The target is a ribonuclease P protein component from Microbacteriaceae: MLARRNRVTSGADYRIIVRRGRRTTTGTAVVSALAGPDDAPTRFGFIISKKVGNAVTRNLVRRRLKAVSAGLLHSVPPGTSIVIRVLPGMERTAWDTLQEEMASAVTRAVRTI

The starting binder is an antibody Fv: VH: QVQLQESGPGLVKPSETLSLTCTVSGFSVSRGAWHWVRQAPGKGLEWLGVIYDDGETKYNTPFTSRLTISVDTSKNQFSLKLSSVTAADTAVYYCARNKKGAFDHWGQGTLVTVSS VL: EIVLTQSPDFQSVTPKEKVTITCRASQSVRSYLHWYQQKPDQSPKLLIKHASTLASGIPSRFSGSGSGTDFTLTINSLEAEDAATYYCQQDLDLPFTFGQGTKLEIK

Here is the predicted structure of the unmutated complex.
Amino acid sequence: MLARRNRVTSGADYRIIVRRGRRTTTGTAVVSALAGPDDAPTRFGFIISKKVGNAVTRNLVRRRLKAVSAGLLHSVPPGTSIVIRVLPGMERTAWDTLQEEMASAVTRAVRTI
Amino acid sequence: QVQLQESGPGLVKPSETLSLTCTVSGFSVSRGAWHWVRQAPGKGLEWLGVIYDDGETKYNTPFTSRLTISVDTSKNQFSLKLSSVTAADTAVYYCARNKKGAFDHWGQGTLVTVSS
Amino acid sequence: EIVLTQSPDFQSVTPKEKVTITCRASQSVRSYLHWYQQKPDQSPKLLIKHASTLASGIPSRFSGSGSGTDFTLTINSLEAEDAATYYCQQDLDLPFTFGQGTKLEIK
């Protein structure tokens, strides 16, 4: 599970990361990555619209993304803030495909920051 | 070690296009974010724009209609073209690499004078 | 656009003394603020990244502090080679912007 210190928790931070961050896309997500100080923890945030499904479905997608993000912590530069905006279709994505697509998108997003 | 070197004409006539090239060595131009910054004589630093690894560019607002930044991966170079120049575009032009928001490598700078 | 205002514009200082330079942002830049040294006829050189992290190869007499809107660059025991113009720069938002510069001269 993704620890609390590795989560984006502020609405202001979400807006900055989405507006300023380096953006990459998949068929089911938009990933925004913003560099930060080396001594800050890397953080992940999630935006899951109601178009993805009901509350049960959205909570399942959120739990899967938290697990994937926890696995990515070691592969991104320290201090990085990442917001994953979920698009319709992710709720039907196989676990292994979700892991691979998110790893690829996050890697591409952080490559130039 | 990453090194950047600007090249191009030092004198450009008004209304013409200023064209500069930055040669990158010790690092692939296809893996970084590459910037142009200028400094008018006796003045401060002004960010002009960036080109990313996927070819996307972002330009400072006053330059959006006149500035083009491009990359040539085969020569490991990136370039600046600034059209319709005036005396106000006289400056030392720097190419730079940005890493985590900070410019950690700069070229030596090249003075471009806009004069008839 | 985020405006960075440095103070002072100019300072004449004695070797071995402590020097402070400030940078004030027109809106919060969090810790997305960096400091550069530029000697005459040279390109800028990164000193401090993210408000307080010393860049590689920079002497420990340099330090930075602050967050939000108010930042300080400190030279703890000034050396003759530190005569230069110093700039702050923010990368929180595009366009990236620089302070107007602070010129230090040696008495």

The site includes a helical stretch bearing Asp13, Ile16, Arg19 and Arg20, the strand residues Arg22 and Arg23, the segment from Leu34 to Asp38, Pro77, and the C-terminus from Val110 to Ile113. Binder residues are marked HC (heavy chain) or LC (light chain) and numbered sequentially along each chain; unmarked residues belong to the target. All structures and outcomes here come from computation, not from an assay. Each variant is compared with the parent sequence, the best design up to that point.

The replacement LC R30G sharply reduces predicted binding. In the parent sequence, LC Arg30 of CDR-L1 forms a salt bridge with Asp13 and lies against Ile16. Glycine has no side chain for either contact, and the variant cannot be placed reliably on the target.

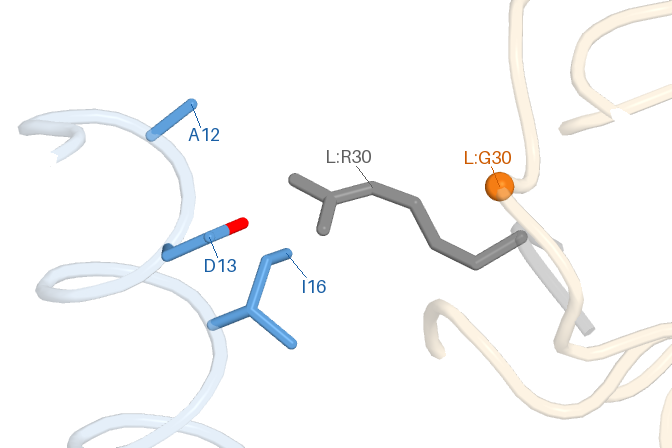
LC R30G is shown near Asp13 and Ile16, with the old side chain in gray, the new one in orange and target residues in blue. Dashes in these pictures mark polar contacts in a single prediction; the text counts only contacts that most of the models share.

LC R30S also ranks far lower, and its binding mode is uncertain. Serine is polar but short and neutral, which suggests that this position needs the reach or charge of arginine to engage Asp13.

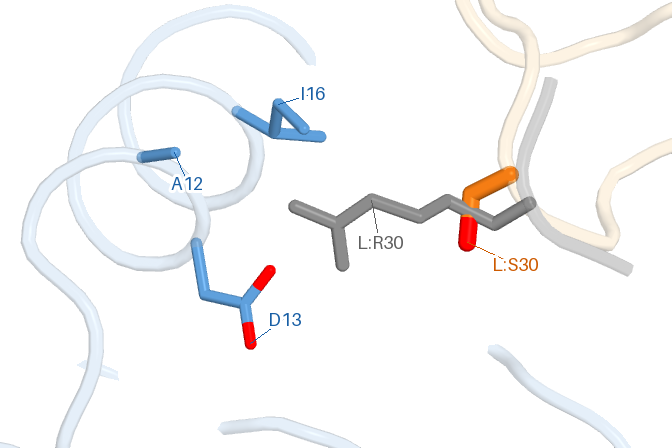
LC R30S is shown with Ala12, Asp13 and Ile16.

Together, LC R30F and LC S31I are expected to hurt badly. Phenylalanine offers bulk but cannot pair with Asp13, while isoleucine replaces a serine that only grazes Pro37. No dependable complex emerges. Loss of the arginine could suffice to explain this, so the effect of LC S31I is unknown.

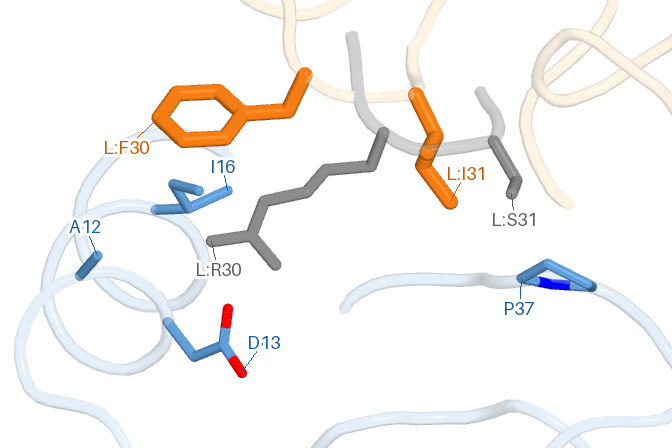
LC R30F and LC S31I appear with Asp13, Ile16 and Pro37.

With LC D93K, computed binding goes down steeply. LC Asp93 in CDR-L3 forms a salt bridge with Arg19, whereas the lysine variant has no well-defined placement. The charge reversal probably turns attraction into repulsion beside Arg19 and Arg20.

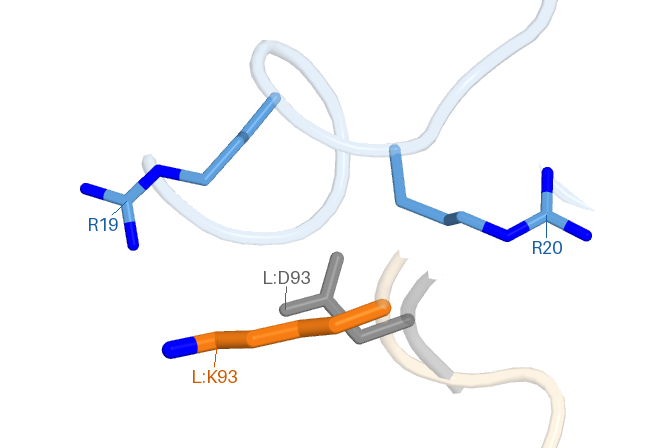
LC D93K is drawn beside Arg19 and Arg20.

LC L94F is predicted to be helpful and is carried forward. The leucine in CDR-L3 only brushes Arg20, while phenylalanine rests against it. A flat aromatic ring is a good partner for an arginine side chain, which may outweigh the loss of a hydrogen bond from the LC Leu92 backbone to Arg20.

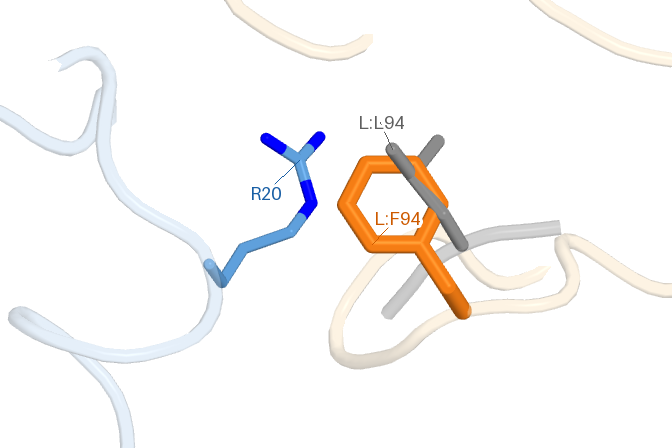
LC L94F is shown with Arg20.

Combining HC Y52P with LC D91N strongly reduces predicted binding. In the parent sequence, HC Tyr52 of CDR-H2 lies against Arg22, and LC Asp91 of CDR-L3 holds Arg20 through a salt bridge and a backbone hydrogen bond. The variant has no trustworthy placement. The lost ring, proline's backbone constraint or the lost charge could each be responsible.

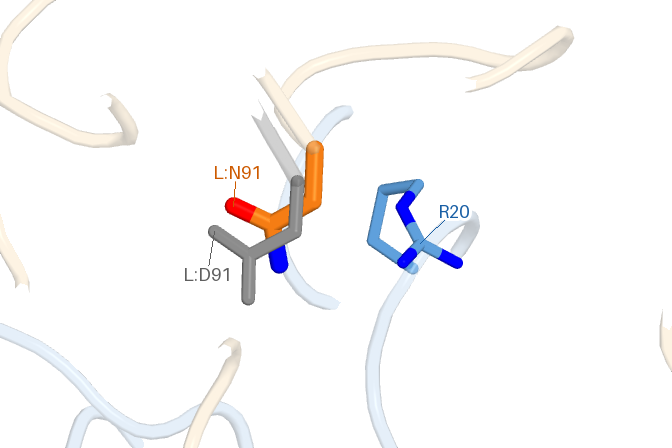
LC D91N is shown next to Arg20.

HC N98Q leaves predicted binding essentially unchanged and is not kept. The asparagine in CDR-H3 has no consistent target contact, and the longer glutamine just reaches Arg20. Elsewhere, HC Arg31 settles against Arg111, while LC Tyr32 loses its hydrogen bond to the Ala35 backbone and its contact with Gly36. These shifts may offset one another.

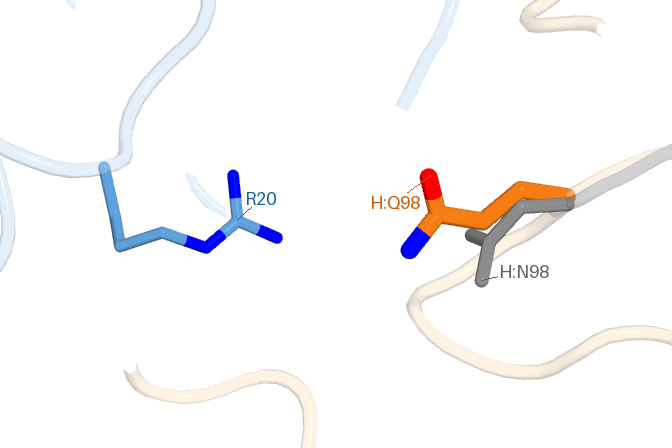
HC N98Q appears with Arg20.

The variant with HC S30T and HC R31A ranks higher and becomes the parent sequence. Both original CDR-H1 residues only skim the target's C-terminal region. Now HC Thr30 makes a backbone hydrogen bond to Arg111, and HC Ala31 sits against the same residue. Removing a positive charge near Arg111 may ease the approach, although neither replacement is tested alone.

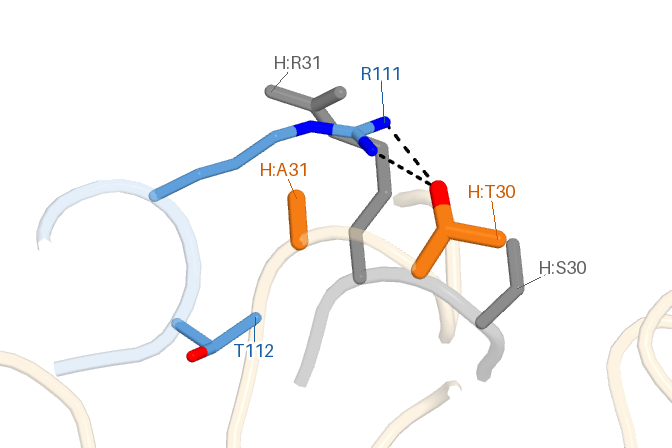
HC S30T and HC R31A are shown with Arg111 and Thr112.

HC A31D with HC K100L improves predicted binding, and both are retained. HC Asp31 touches Arg111 much as the alanine does. In CDR-H3, HC Leu100 gives up the lysine's salt bridge with Asp38, keeps its Pro77 contact and its main-chain hydrogen bond with Ile113, and adds packing against Ile113. A main-chain hydrogen bond also forms between HC Gly32 and Arg111. Leucine plausibly suits the nonpolar surface of Pro77 and Ile113, but the gain belongs to the pair.

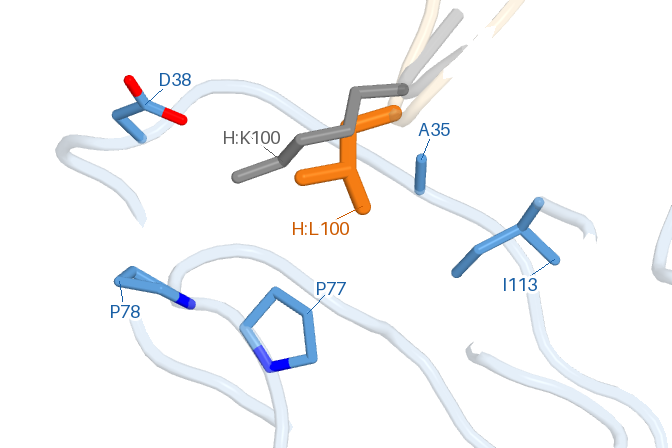
HC K100L is drawn among Ala35, Asp38, Pro77 and Ile113.

HC K99D is expected to hurt. The CDR-H3 lysine donates a hydrogen bond to the Arg111 backbone, whereas the shorter aspartate cannot donate one and only grazes Ile113. A new salt bridge between HC Asp31 and Arg111 apparently does not compensate.

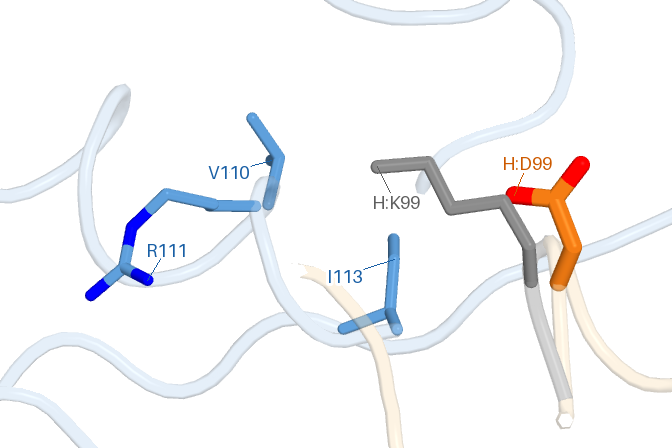
HC K99D is shown with Val110, Arg111 and Ile113.

Computed binding goes up with HC E56Q, which joins the parent sequence. This CDR-H2 position exchanges a salt bridge with Arg22 for a hydrogen bond to the Arg23 backbone. HC Asp53 and HC Asp54 already pair with Arg22, so a third acid may be worth less than an amide that can donate to the main chain.

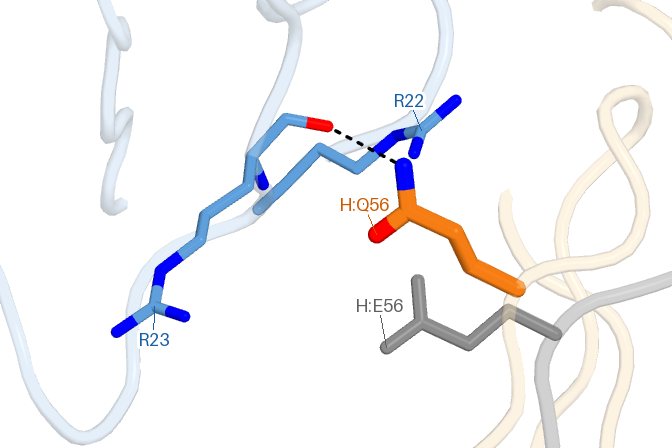
HC E56Q appears beside Arg22 and Arg23.

The pair HC Q56D and LC F94L ranks lower. Aspartate restores the salt bridge with Arg22 at the expense of the bond to Arg23, and leucine stays against Arg20 but lacks a ring. Both move away from earlier gains, so either may contribute.

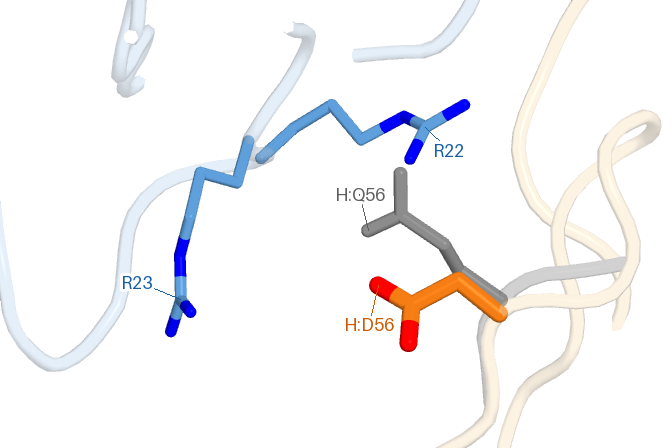
HC Q56D is drawn with Arg22 and Arg23.

HC T30R together with LC F94S is predicted to be harmful. HC Thr30 has only marginal contact with Arg111 and Thr112 in this parent sequence, and arginine does no more. The serine loses the ring's contact with Arg20, while HC Asp31 gains a salt bridge with Arg111. The lost packing is a plausible cause, though added positive charge near Arg111 could also matter.

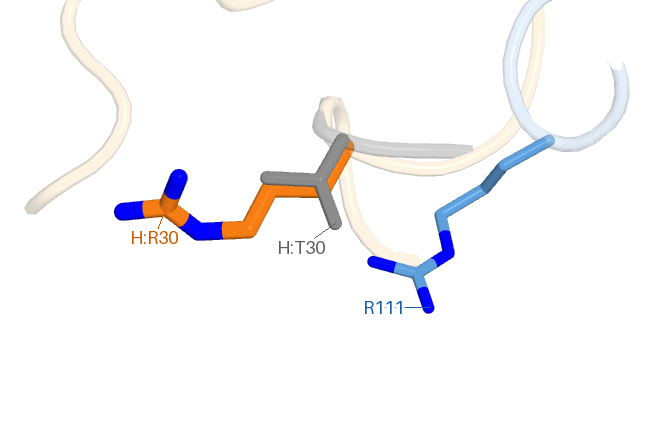
HC T30R is shown near Arg111.

With HC D31W and LC D91E, predicted binding is reduced. Tryptophan makes fuller contact with Arg111 than the aspartate, which by now only brushes it, and glutamate keeps both the salt bridge and the backbone hydrogen bond to Arg20. The losses lie elsewhere: HC Lys99 no longer bonds to the Arg111 backbone, and LC Tyr32 loses its Ala35 hydrogen bond and Gly36 contact. One or both larger side chains may shift the surrounding interface.

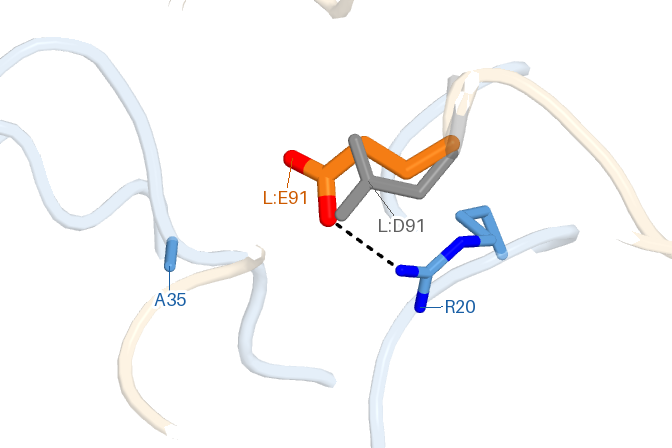
LC D91E appears with Arg20 and Ala35.

HC Q56Y lowers computed binding. Tyrosine loses the hydrogen bond to the Arg23 backbone and only skims Arg22 and Arg23, although HC Tyr52 gains contact with Thr112. Of the residues tried at this position, only glutamine makes that bond, which may explain its advantage.

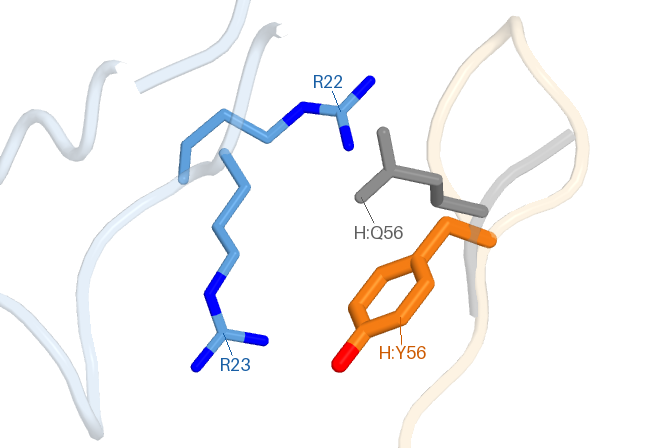
HC Q56Y is shown beside Arg22 and Arg23.

The variant carrying HC T30W and HC Y52K ranks far lower and has no reliable docked arrangement. Tryptophan adds bulk where threonine lightly touches Arg111 and Thr112, and lysine puts a positive charge where the tyrosine ring meets Arg22. Both variants lacking HC Tyr52 fare very poorly, but each carries a second replacement.

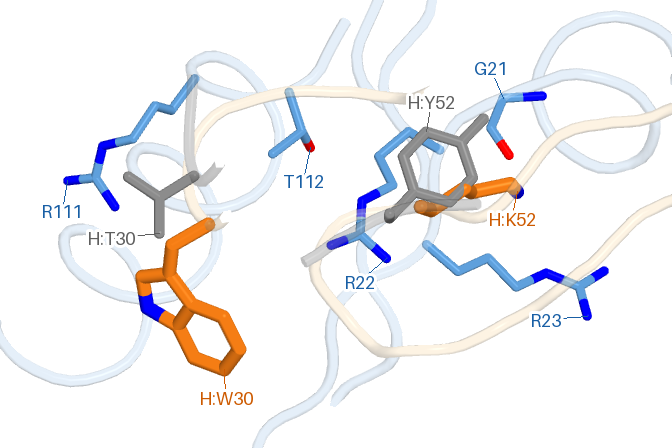
HC T30W and HC Y52K are laid onto the earlier design's pose, with Arg22, Arg23, Arg111 and Thr112.

HC D54Y with HC L100W is expected to hurt severely. The tyrosine trades a salt bridge with Arg22 for contact with Arg23 and a hydrogen bond to its backbone. Tryptophan keeps the leucine's contacts with Ala35, Pro77 and Ile113. However, the hydrogen bonds from HC Gly32 to Arg111 and from HC Gln56 to Arg23 disappear. Lost charge pairing, crowding by the larger rings, or both may be at fault.

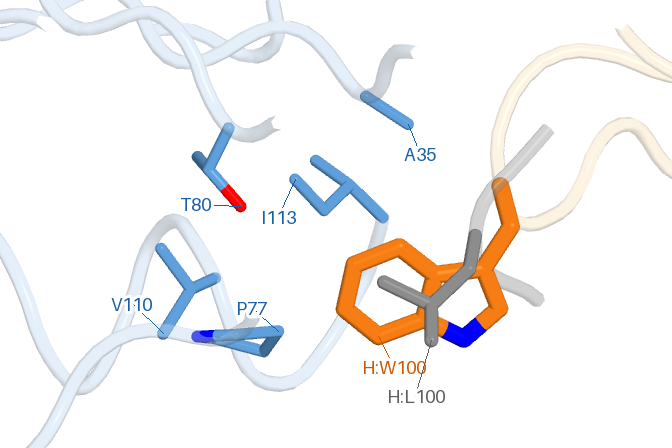
HC L100W is drawn among Ala35, Pro77, Val110 and Ile113.

The best design overall carries HC S30T, HC R31D, HC E56Q, HC K100L and LC L94F. It ranks far above the starting binder, and its interface is predicted with confidence.

Its sequence is: VH: QVQLQESGPGLVKPSETLSLTCTVSGFSVTDGAWHWVRQAPGKGLEWLGVIYDDGQTKYNTPFTSRLTISVDTSKNQFSLKLSSVTAADTAVYYCARNKLGAFDHWGQGTLVTVSS VL: EIVLTQSPDFQSVTPKEKVTITCRASQSVRSYLHWYQQKPDQSPKLLIKHASTLASGIPSRFSGSGSGTDFTLTINSLEAEDAATYYCQQDLDFPFTFGQGTKLEIK

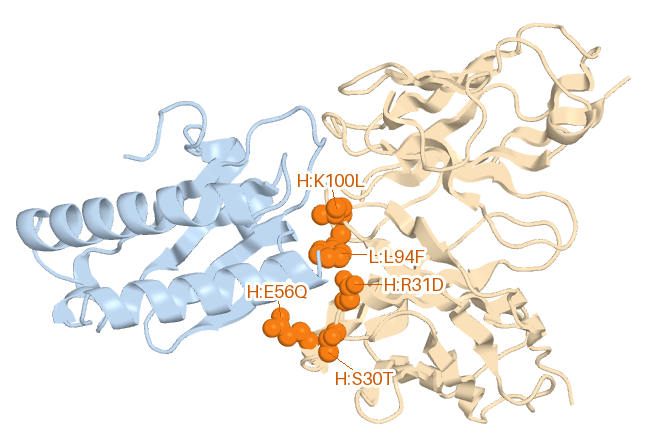
The whole final complex is shown with the target in pale blue, the binder in pale orange and the side chains that differ from the start as orange spheres.

Against this arginine-rich site, the predictions favor a light chain that matches the target's charges: LC Arg30 opposite Asp13, LC Asp93 opposite Arg19 and LC Asp91 opposite Arg20. They also favor an aromatic ring, LC Phe94, joining LC Phe96 against Arg20. LC Tyr32 and LC His50 cover Leu34 to Pro37, though neither is varied.

In the heavy chain, the predictions favor side chains that donate hydrogen bonds to the target's backbone, namely HC Gln56 at Arg23 and HC Lys99 at Arg111. Arg22 is held by the ring of HC Tyr52 and the acids HC Asp53 and HC Asp54. On the weaker evidence of paired replacements, the favored pattern also includes nonpolar HC Leu100 against Ala35, Pro77 and Ile113, and compact, nonbasic residues at HC positions 30 and 31.

The changes to avoid are removing the charged partners of Asp13 and Arg19, stripping the rings from Arg20 and Arg22, and adding bulk or another salt bridge at the cost of hydrogen bonds to the target's backbone.